The binder covers a run of beta strands and the helix beside them on an HPF/RaiA family ribosome-associated protein from an unclassified Acidovorax. The middle of this surface is nonpolar and rich in valine, with arginines and acidic residues around it. The binder is a nanobody, whose variable loops are called CDR1, CDR2 and CDR3.

Target sequence: MQILFKSRHPEAAVMREVVERRVRFVLRRLSALVPRVDVKLVDVNGPRGGIDKRCQIELRTDGAGPVVVSSVAKDWRTALDGALARAVRLVLRVWRRATVARRPRQHGFELES

Starting nanobody: QVQLVESGGGLVQAGDSLRVSCAGSGFIFDLFIMGWFRQAPGKEREFVASITSDGSTNYADSVRGRFTISRDNAESMMYLQMNSLKPEDTAVYYCAARAVDDEYPYNPEFYVYWGQGTQVTVSS

Here is the predicted structure of the unmutated complex.
């Protein structure tokens, strides 16, 4: 799994190791499905005039096309963990969709468990 | 390889209608929020409309009531029906795709994939 980190902010350099460690840990069981992960950390203007933190994650998957998620929070770690939670859900949904599409038609009573 | 390809632009007269289309490929279309932006010569790119995967829409005030965004997830297509066109609608119209979130639909920095644009010209 290749992890690319991008940010325009000096405090983001401090986050590089945290981002790489968190991505590798959270996605550890999905690494065969996701050869590349691009992470961006960006400040955004909040609705009430403060500065919110946005984490965007693009996940490259084999054969299904890219998955892109984001999360906004008041701090980088919360935004990162929110985006990673969305990433896990979305990758599993994409993988499940692709797996079902490849199977011969059979009785689908096991799909809900 | 992600591609967004716009079509349907052209020259029309004020008051006419025009429909522009966007074909998406190389990604799972129904997992993205889709949007239209436009850029007139010498101006910044501006938001026109967006549509979520389940069909919820947002419009810029300047086009609300005249333009209708729609999508066909099965065909990986998005459309913009433009009615009652005005000379100030003259621009290059861009298709764009973004991550699914509920915030900042108007900000182009949140859109990750872009088409090359289609020219719409509205004459007096």
């Amino acid at each position: 799994m290749q992890i690319l980190f991008k940010s325009r902010h000096p405090e983001a350099a401090v986050m590089r190791e945290v981002v790489e460690r968190r991505v590798r840990f959270v996605l550890r069981r999905l690494s065969a499905l996701v050869p590349r992960v691009d992470v961006k950390l960006v400040d955004v203007n909040g609705p009430r005039g403060g500065i919110d933190k946005r984490c965007q994650i693009e996940l490259r998957t084999d054969g299904a096309g890219p998955v892109v998620v984001s999360s906004v929070a008041k701090d980088w770690r919360t935004a990162l963990d929110g985006a990673l939670a969305r990433a896990v859900r979305l990758v599993l949904r994409v993988w499940r969709r692709a797996t079902v599409a490849r199977r011969p038609r059979q009785h689908g009573f096991e799909l809900e468990s | 390889q992600v591609q967004l390809v716009e079509s349907g632009g052209g020259l029309v007269q004020a008051g006419d209608s025009l429909r522009v289309s966007c074909a998406g490929s190389g990604f799972i279309f129904d997992l993205f929020i889709m949007g239209w932006f436009r850029q007139a010569p010498g101006k910044e790119r501006e938001f026109v409309a967006s549509i979520t995967s389940d069909g919820s829409t947002n419009y810029a005030d300047s086009v609300r009531g005249r333009f209708t965004i729609s999508r066909d997830n099965a065909e990986s297509m998005m459309y913009l029906q433009m009615n009652s066109l005005k000379p100030e609608d003259t621009a290059v119209y861009y298709c764009a795709a973004r991550a699914v979130d509920d915030e900042y639909p108007y900000n182009p920095e949140f859109y990750v994939y872009w088409g090359q644009g289609t020219q719409v010209t509205v004459s007096s």

Residues are numbered sequentially along each chain, not by an antibody scheme. All structures and binding outcomes here are computed, not measured. Each round alters the best design so far, called the parent.

The first round changes binder Ile28 to Pro in CDR1, where the isoleucine rests against target Ala64 and Val94. Where does this variant stand relative to the parent in predicted binding?

Ahead, and it becomes the parent. Pro28 lies against target Val67 instead. Proline restricts the backbone, so it may hold CDR1 in a shape that suits this strand.

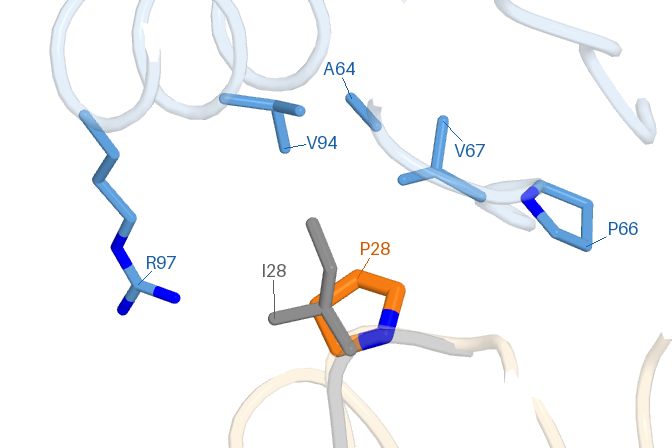
Binder Ile28 to Pro near target Ala64, Val67 and Val94, with the old side chain gray, the new one orange and target residues blue. Here and below, any dashes link polar atoms that lie close in one sampled model; the text follows the consensus of the predictions, so the two can differ.

Binder Tyr113, in CDR3, hydrogen-bonds to target Glu58 and touches both it and Val68. Is Tyr113 to Arg a predicted gain, a loss or neutral?

A large loss, with no reliable model of the complex. Arginine could pair with the glutamate, but charge apparently does not make up for the flat ring and its hydroxyl.

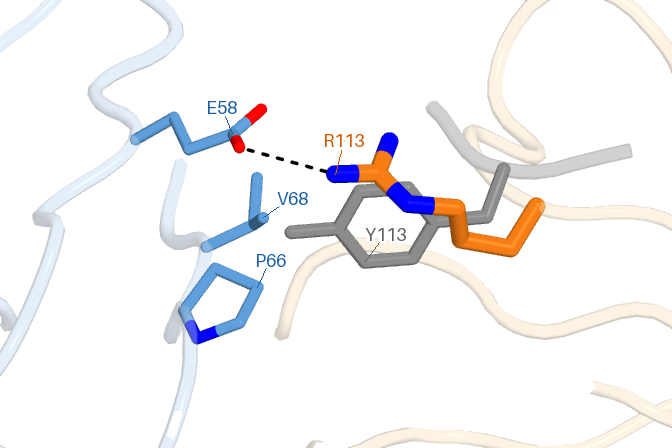
Binder Tyr113 to Arg beside target Glu58, Pro66 and Val68.

In CDR1, binder Asp30 forms a salt bridge with Arg97 on the target helix. Does Asp30 to Gln give the target a stronger predicted partner?

No, a much weaker one in the prediction, which cannot place the binder with confidence. Glutamine can form hydrogen bonds but is neutral, so the missing charge is the likely cause.

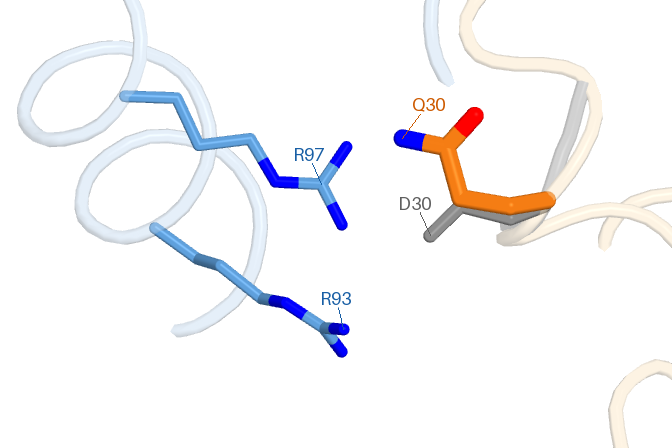
Binder Asp30 to Gln, overlaid on the parent's pose, near target Arg93 and Arg97.

Binder Phe110 to Met replaces a CDR3 ring that lies against target Val44 and Arg54. Where does its predicted binding stand against the parent's?

Far behind, and how it would dock is uncertain. Methionine is also nonpolar, but a flexible chain probably cannot cover these residues as a broad ring does.

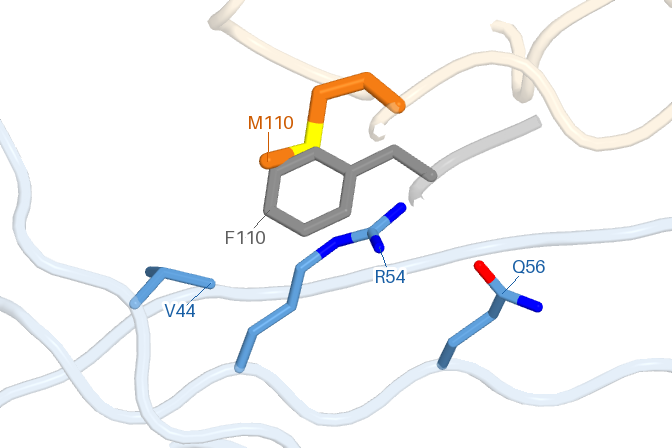
Binder Phe110 to Met beside target Val44, Arg54 and Gln56.

Binder Tyr113 to His puts a different ring where tyrosine meets target Glu58 and Val68. Is this computed as a gain, a loss or neutral?

A large loss, without a dependable bound structure. Histidine is aromatic and can donate a hydrogen bond, but it may be too short to reach the glutamate as tyrosine does.

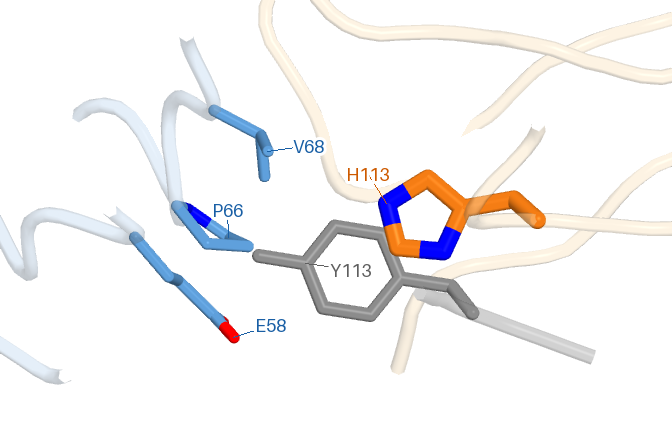
Binder Tyr113 to His with target Glu58, Pro66 and Val68.

Binder Phe32, in CDR1, covers target Val67 and Val68. Is Phe32 to Gly expected to make a stronger partner?

No, it is expected to be far weaker, and no trustworthy arrangement emerges. Removing the side chain likely uncovers the valines and may loosen the loop as well.

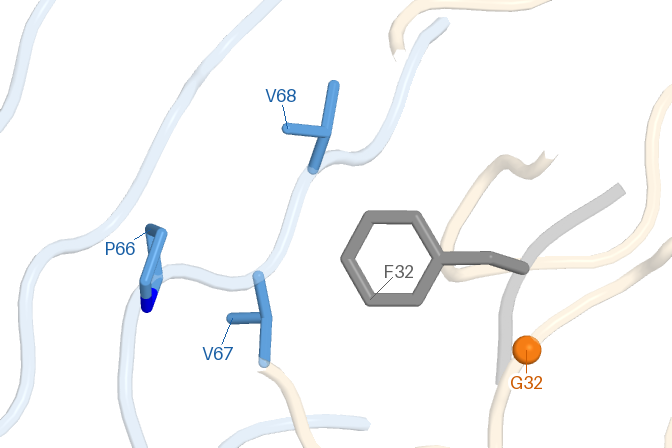
Binder Phe32 to Gly near target Pro66, Val67 and Val68.

Binder Phe110 to Leu trades the ring on target Val44 and Arg54 for a branched side chain. Where does the prediction put it relative to the parent?

Far behind, with the binder's position unresolved. Since methionine also fares badly, nonpolar character alone seems insufficient here, and the ring's size or flatness probably matters.

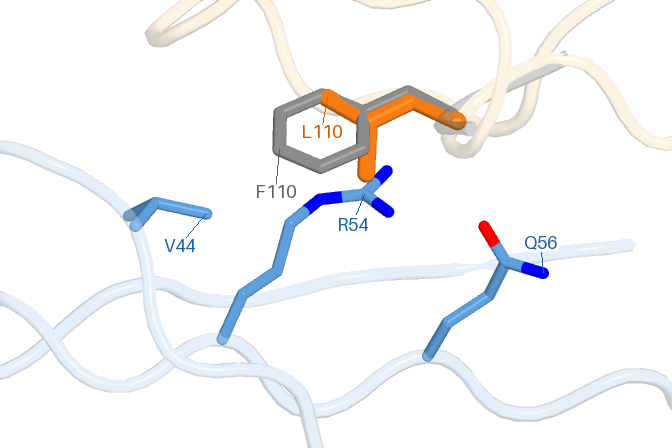
Binder Phe110 to Leu, overlaid on the parent's pose, with target Val44, Arg54 and Gln56.

Binder Tyr113 to Pro again replaces the residue contacting target Glu58 and Val68. Does the model call it a gain, a loss or neutral?

A large loss, and the complex is too uncertain to read contacts from. Proline has no hydrogen bond to offer the glutamate and may also distort the base of CDR3.

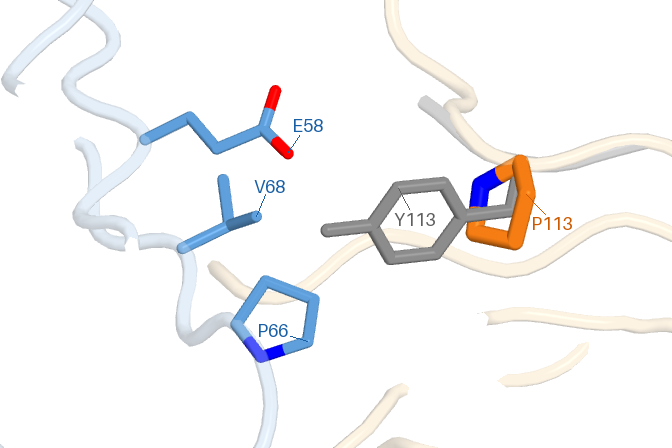
Binder Tyr113 to Pro, overlaid on the parent's pose, near target Glu58, Pro66 and Val68.

Binder Gly26, in CDR1, only grazes target Gly65 and Pro66. Does Gly26 to Asp make a stronger partner in the model?

No, its modelled binding is weaker. Aspartate brushes the same residues, while binder Pro28 loses its contact with target Val67. Glycine's backbone freedom may help seat the neighboring part of the loop.

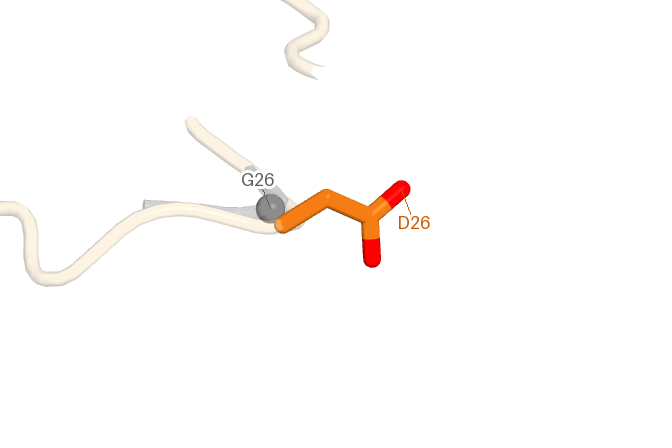
Binder Gly26 to Asp, with no target residue near enough to draw.

Binder Tyr104, in CDR3, hydrogen-bonds to target Asp52. Where does Tyr104 to Ser stand against the parent in computed binding?

Far behind, with no convincing placement on the target. Serine keeps a hydroxyl but holds it close to the backbone, probably out of the aspartate's reach.

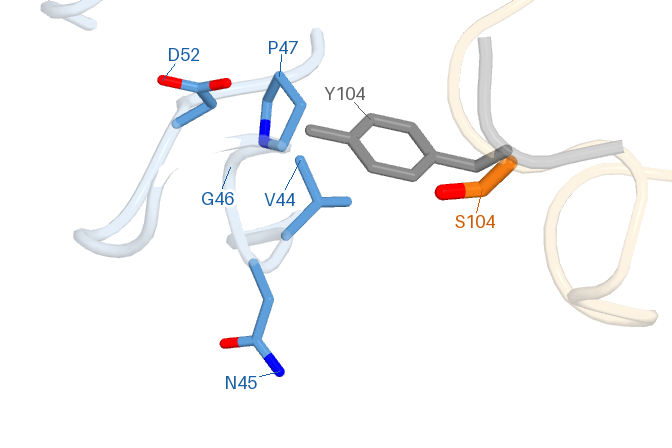
Binder Tyr104 to Ser, overlaid on the parent's pose, near target Val44, Pro47 and Asp52.

This round pairs binder Leu31 to Val in CDR1 with Arg98 to Gln in CDR3. The leucine touches target Leu90, and the arginine sits near the like charge of target Arg54. Is the pair a predicted gain, a loss or neutral?

A large loss. Val31 touches target Leu90, Arg93 and Val94, while Gln98 has no lasting contact. Binder Pro28 gains target Val94, and binder Val100 gains a backbone hydrogen bond with target Val68. Binder Asp101 meets target Arg86 but gives up its hydrogen bond to Ser70, and binder Phe27 leaves target Pro66. This reshuffling does not clearly explain the loss, and neither substitution can be blamed alone.

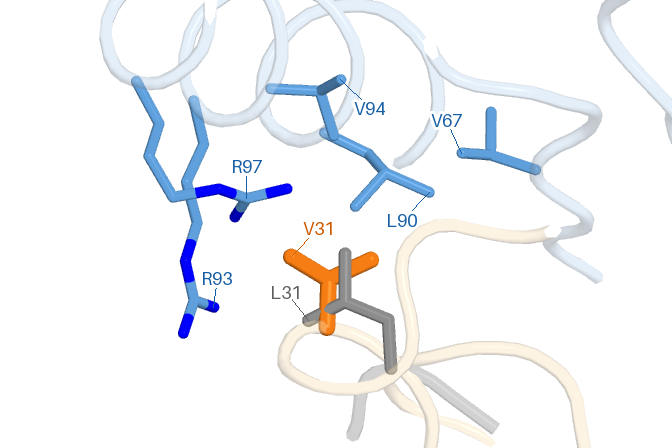
Binder Leu31 to Val among target Val67, Leu90, Arg93, Val94 and Arg97.

In CDR3, binder Ala99 sits against target Val68 and Val69, and binder Phe110 against target Val44 and Arg54. Do Ala99 to Tyr and Phe110 to Leu together give a stronger predicted partner?

No, a far weaker one is predicted, with no settled binding mode. Leu110 is already very costly alone, so this says little about tyrosine at 99.

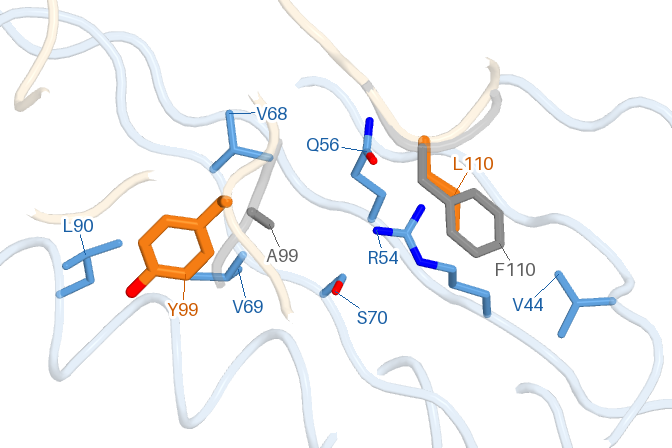
Binder Ala99 to Tyr and Phe110 to Leu, overlaid on the parent's pose, near target Val44, Arg54, Val68 and Val69.

Binder Ala99 to Gly removes the methyl group that touches target Val68 and Val69. Where does the variant stand in predicted binding?

Far ahead, and it becomes the parent, keeping Pro28. Gly99 only skims target Val68, but binder Leu31 now reaches target Arg97 and binder Phe32 reaches target Pro66. Binder Asp101 moves its hydrogen bond to the backbone of target Ser70, and binder Tyr113 comes off target Val68. A smaller, more flexible residue may let the loops settle better along the strand.

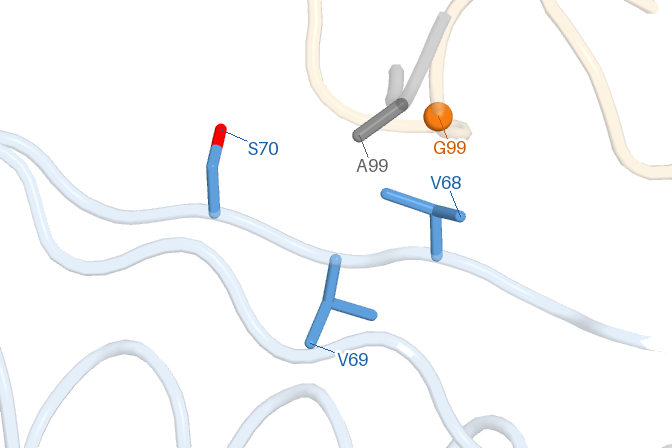
Binder Ala99 to Gly beside target Val68, Val69 and Ser70.

Binder Asp54 to Arg in CDR2 comes together with Val100 to Ile in CDR3. The aspartate has no consistent target contact, while the valine's backbone hydrogen-bonds to that of target Val68. Is the computed result a gain, a loss or neutral?

A gain, and both substitutions are carried forward. Ile100 keeps the backbone bond and adds contact with target Leu90, while binder Arg54 finds no regular partner. Better nonpolar packing is a plausible reason, but neither substitution is tested alone.

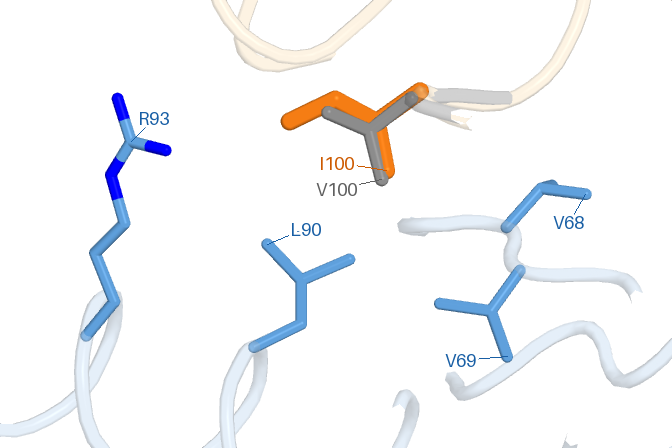
Binder Val100 to Ile with target Val68, Val69, Leu90 and Arg93.

In this parent, binder Tyr113 still hydrogen-bonds to target Glu58. Is Tyr113 to Asn predicted to give a stronger partner?

No, the prediction is much weaker binding. Asn113 makes no persistent contact, and binder Pro28 loses a contact with target Gly65. The amide is probably too short to span the gap to the glutamate.

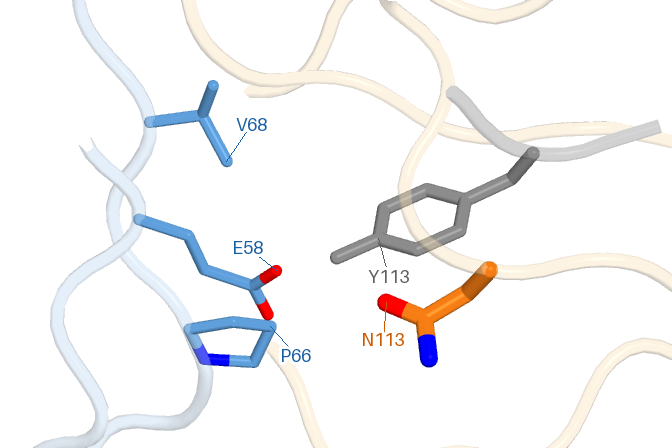
Binder Tyr113 to Asn near target Glu58, Pro66 and Val68.

Binder Tyr104 now lies against target Val44, Gly46, Pro47 and Val72 and hydrogen-bonds to Asp52, while binder Tyr113 bonds to target Glu58. Where do Tyr104 to Lys and Tyr113 to Arg together leave predicted binding?

Behind the parent. Arg113 forms a salt bridge with target Glu58, but Lys104 holds no stable contact and binder Leu31 loses target Arg97. Positive charges seem to be poor replacements for these tyrosines even near acidic residues, though the cost cannot be divided between them.

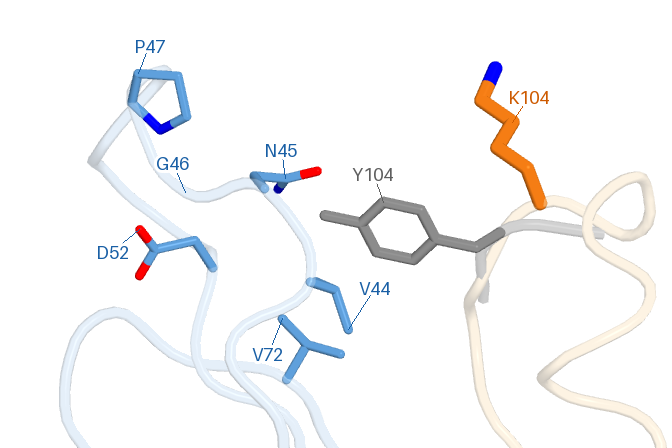
Binder Tyr104 to Lys among target Val44, Gly46, Pro47, Asp52 and Val72.

Binder Gly99 to Ala restores a methyl where glycine lightly touches target Val68. Is that a predicted gain, a loss or neutral?

A loss. Ala99 again contacts target Val68 and Val69. Binder Asp101 loses its bond to the target Ser70 backbone and trades its packing and salt bridge with Arg86 for a backbone hydrogen bond. Binder Asp102 gains a salt bridge with target Arg54 and a hydrogen bond to Ser70, apparently without compensating. Both directions of this substitution suggest that glycine helps position its neighbors.

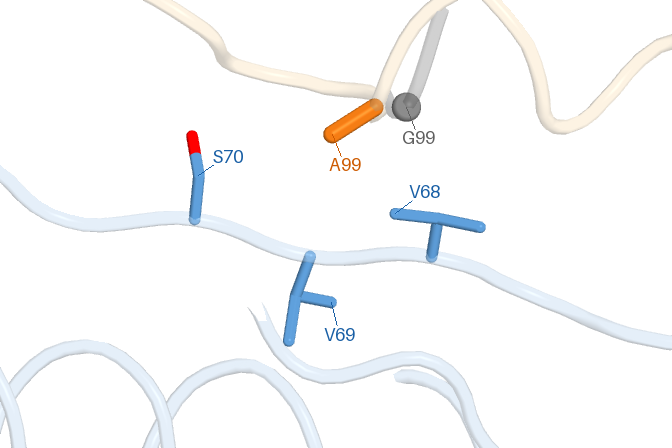
Binder Gly99 to Ala beside target Val68, Val69 and Ser70.

Binder Asp101, in CDR3, hydrogen-bonds to the target Ser70 backbone and lies against Arg86 in a salt bridge. Does Asp101 to Ser give a stronger modelled partner?

No, a far weaker one in the model, whose bound position is unreliable. Serine is shorter and uncharged, so it probably cannot link the target's strand and helix in the same way.

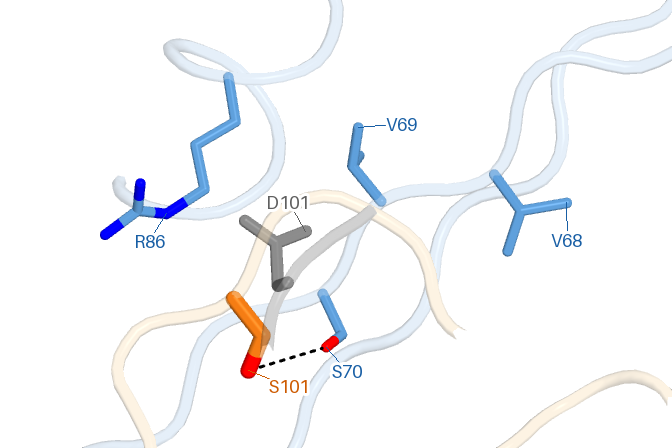
Binder Asp101 to Ser with target Val68, Val69, Ser70 and Arg86.

Binder Phe27, in CDR1, rests on target Pro66. Where does Phe27 to Tyr stand relative to the parent in predicted binding?

About level, so the parent is kept. Tyrosine rests on the same proline, which suggests that the ring supplies the contact and the hydroxyl adds little.

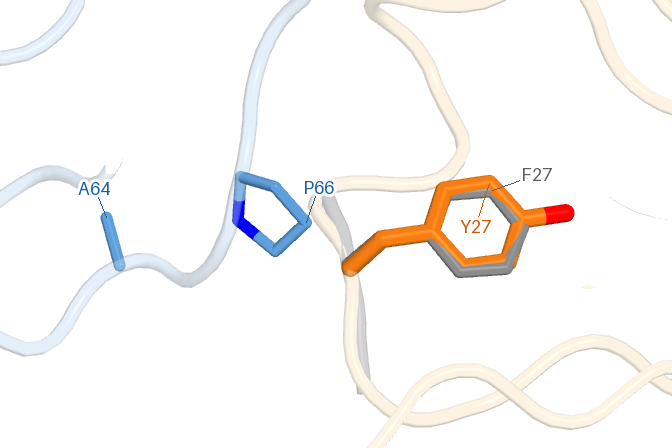
Binder Phe27 to Tyr near target Ala64 and Pro66.

The best design overall carries Ile28 to Pro, Asp54 to Arg, Ala99 to Gly and Val100 to Ile. Its predicted binding is far better than that of the starting nanobody, and its interface is modelled with confidence.

Final nanobody: QVQLVESGGGLVQAGDSLRVSCAGSGFPFDLFIMGWFRQAPGKEREFVASITSRGSTNYADSVRGRFTISRDNAESMMYLQMNSLKPEDTAVYYCAARGIDDEYPYNPEFYVYWGQGTQVTVSS

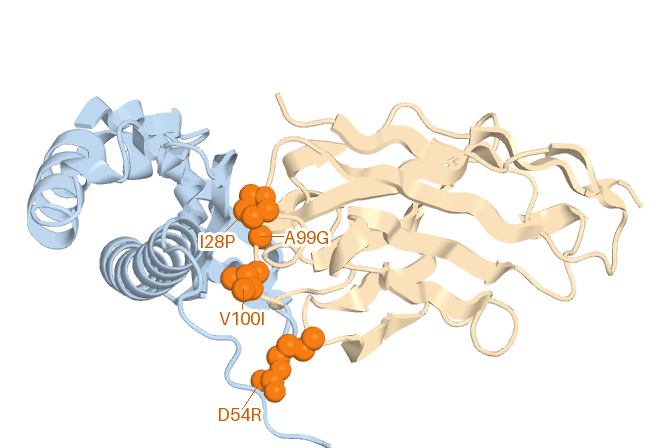
The final complex, with the target pale blue, the binder pale orange and side chains that differ from the start as orange spheres.

The predictions favor a binder that covers the target's nonpolar strand from Gly65 to Val68. Binder Val2, Phe27, Pro28, Phe32 and Val112 provide that cover. Proline is preferred to isoleucine at 28, and either phenylalanine or tyrosine serves at 27. Binder Ile100 pairs its backbone with the strand and joins Leu31 against target Leu90, though its benefit is seen only alongside binder Arg54.

Around this center, the predictions favor acidic side chains facing the helix, with binder Asp30 at target Arg97 and binder Asp101 at target Arg86. Binder Glu103 and Glu109 also form salt bridges, with target Arg86 and Arg8 respectively, but neither is varied. Across the strands, large aromatic side chains are favored: tyrosines at binder 104 and 113 to reach target Asp52 and Glu58, and phenylalanine at binder 110 over target Val44, Arg54 and Val72.

The predictions argue against neutralizing binder Asp30 or Asp101, removing the ring at 32, or replacing those at 104, 110 and 113 with smaller, aliphatic or charged side chains. They also favor glycine at binder 26 and 99, where the side chains tried seem to cost more in loop fit than they add in contact.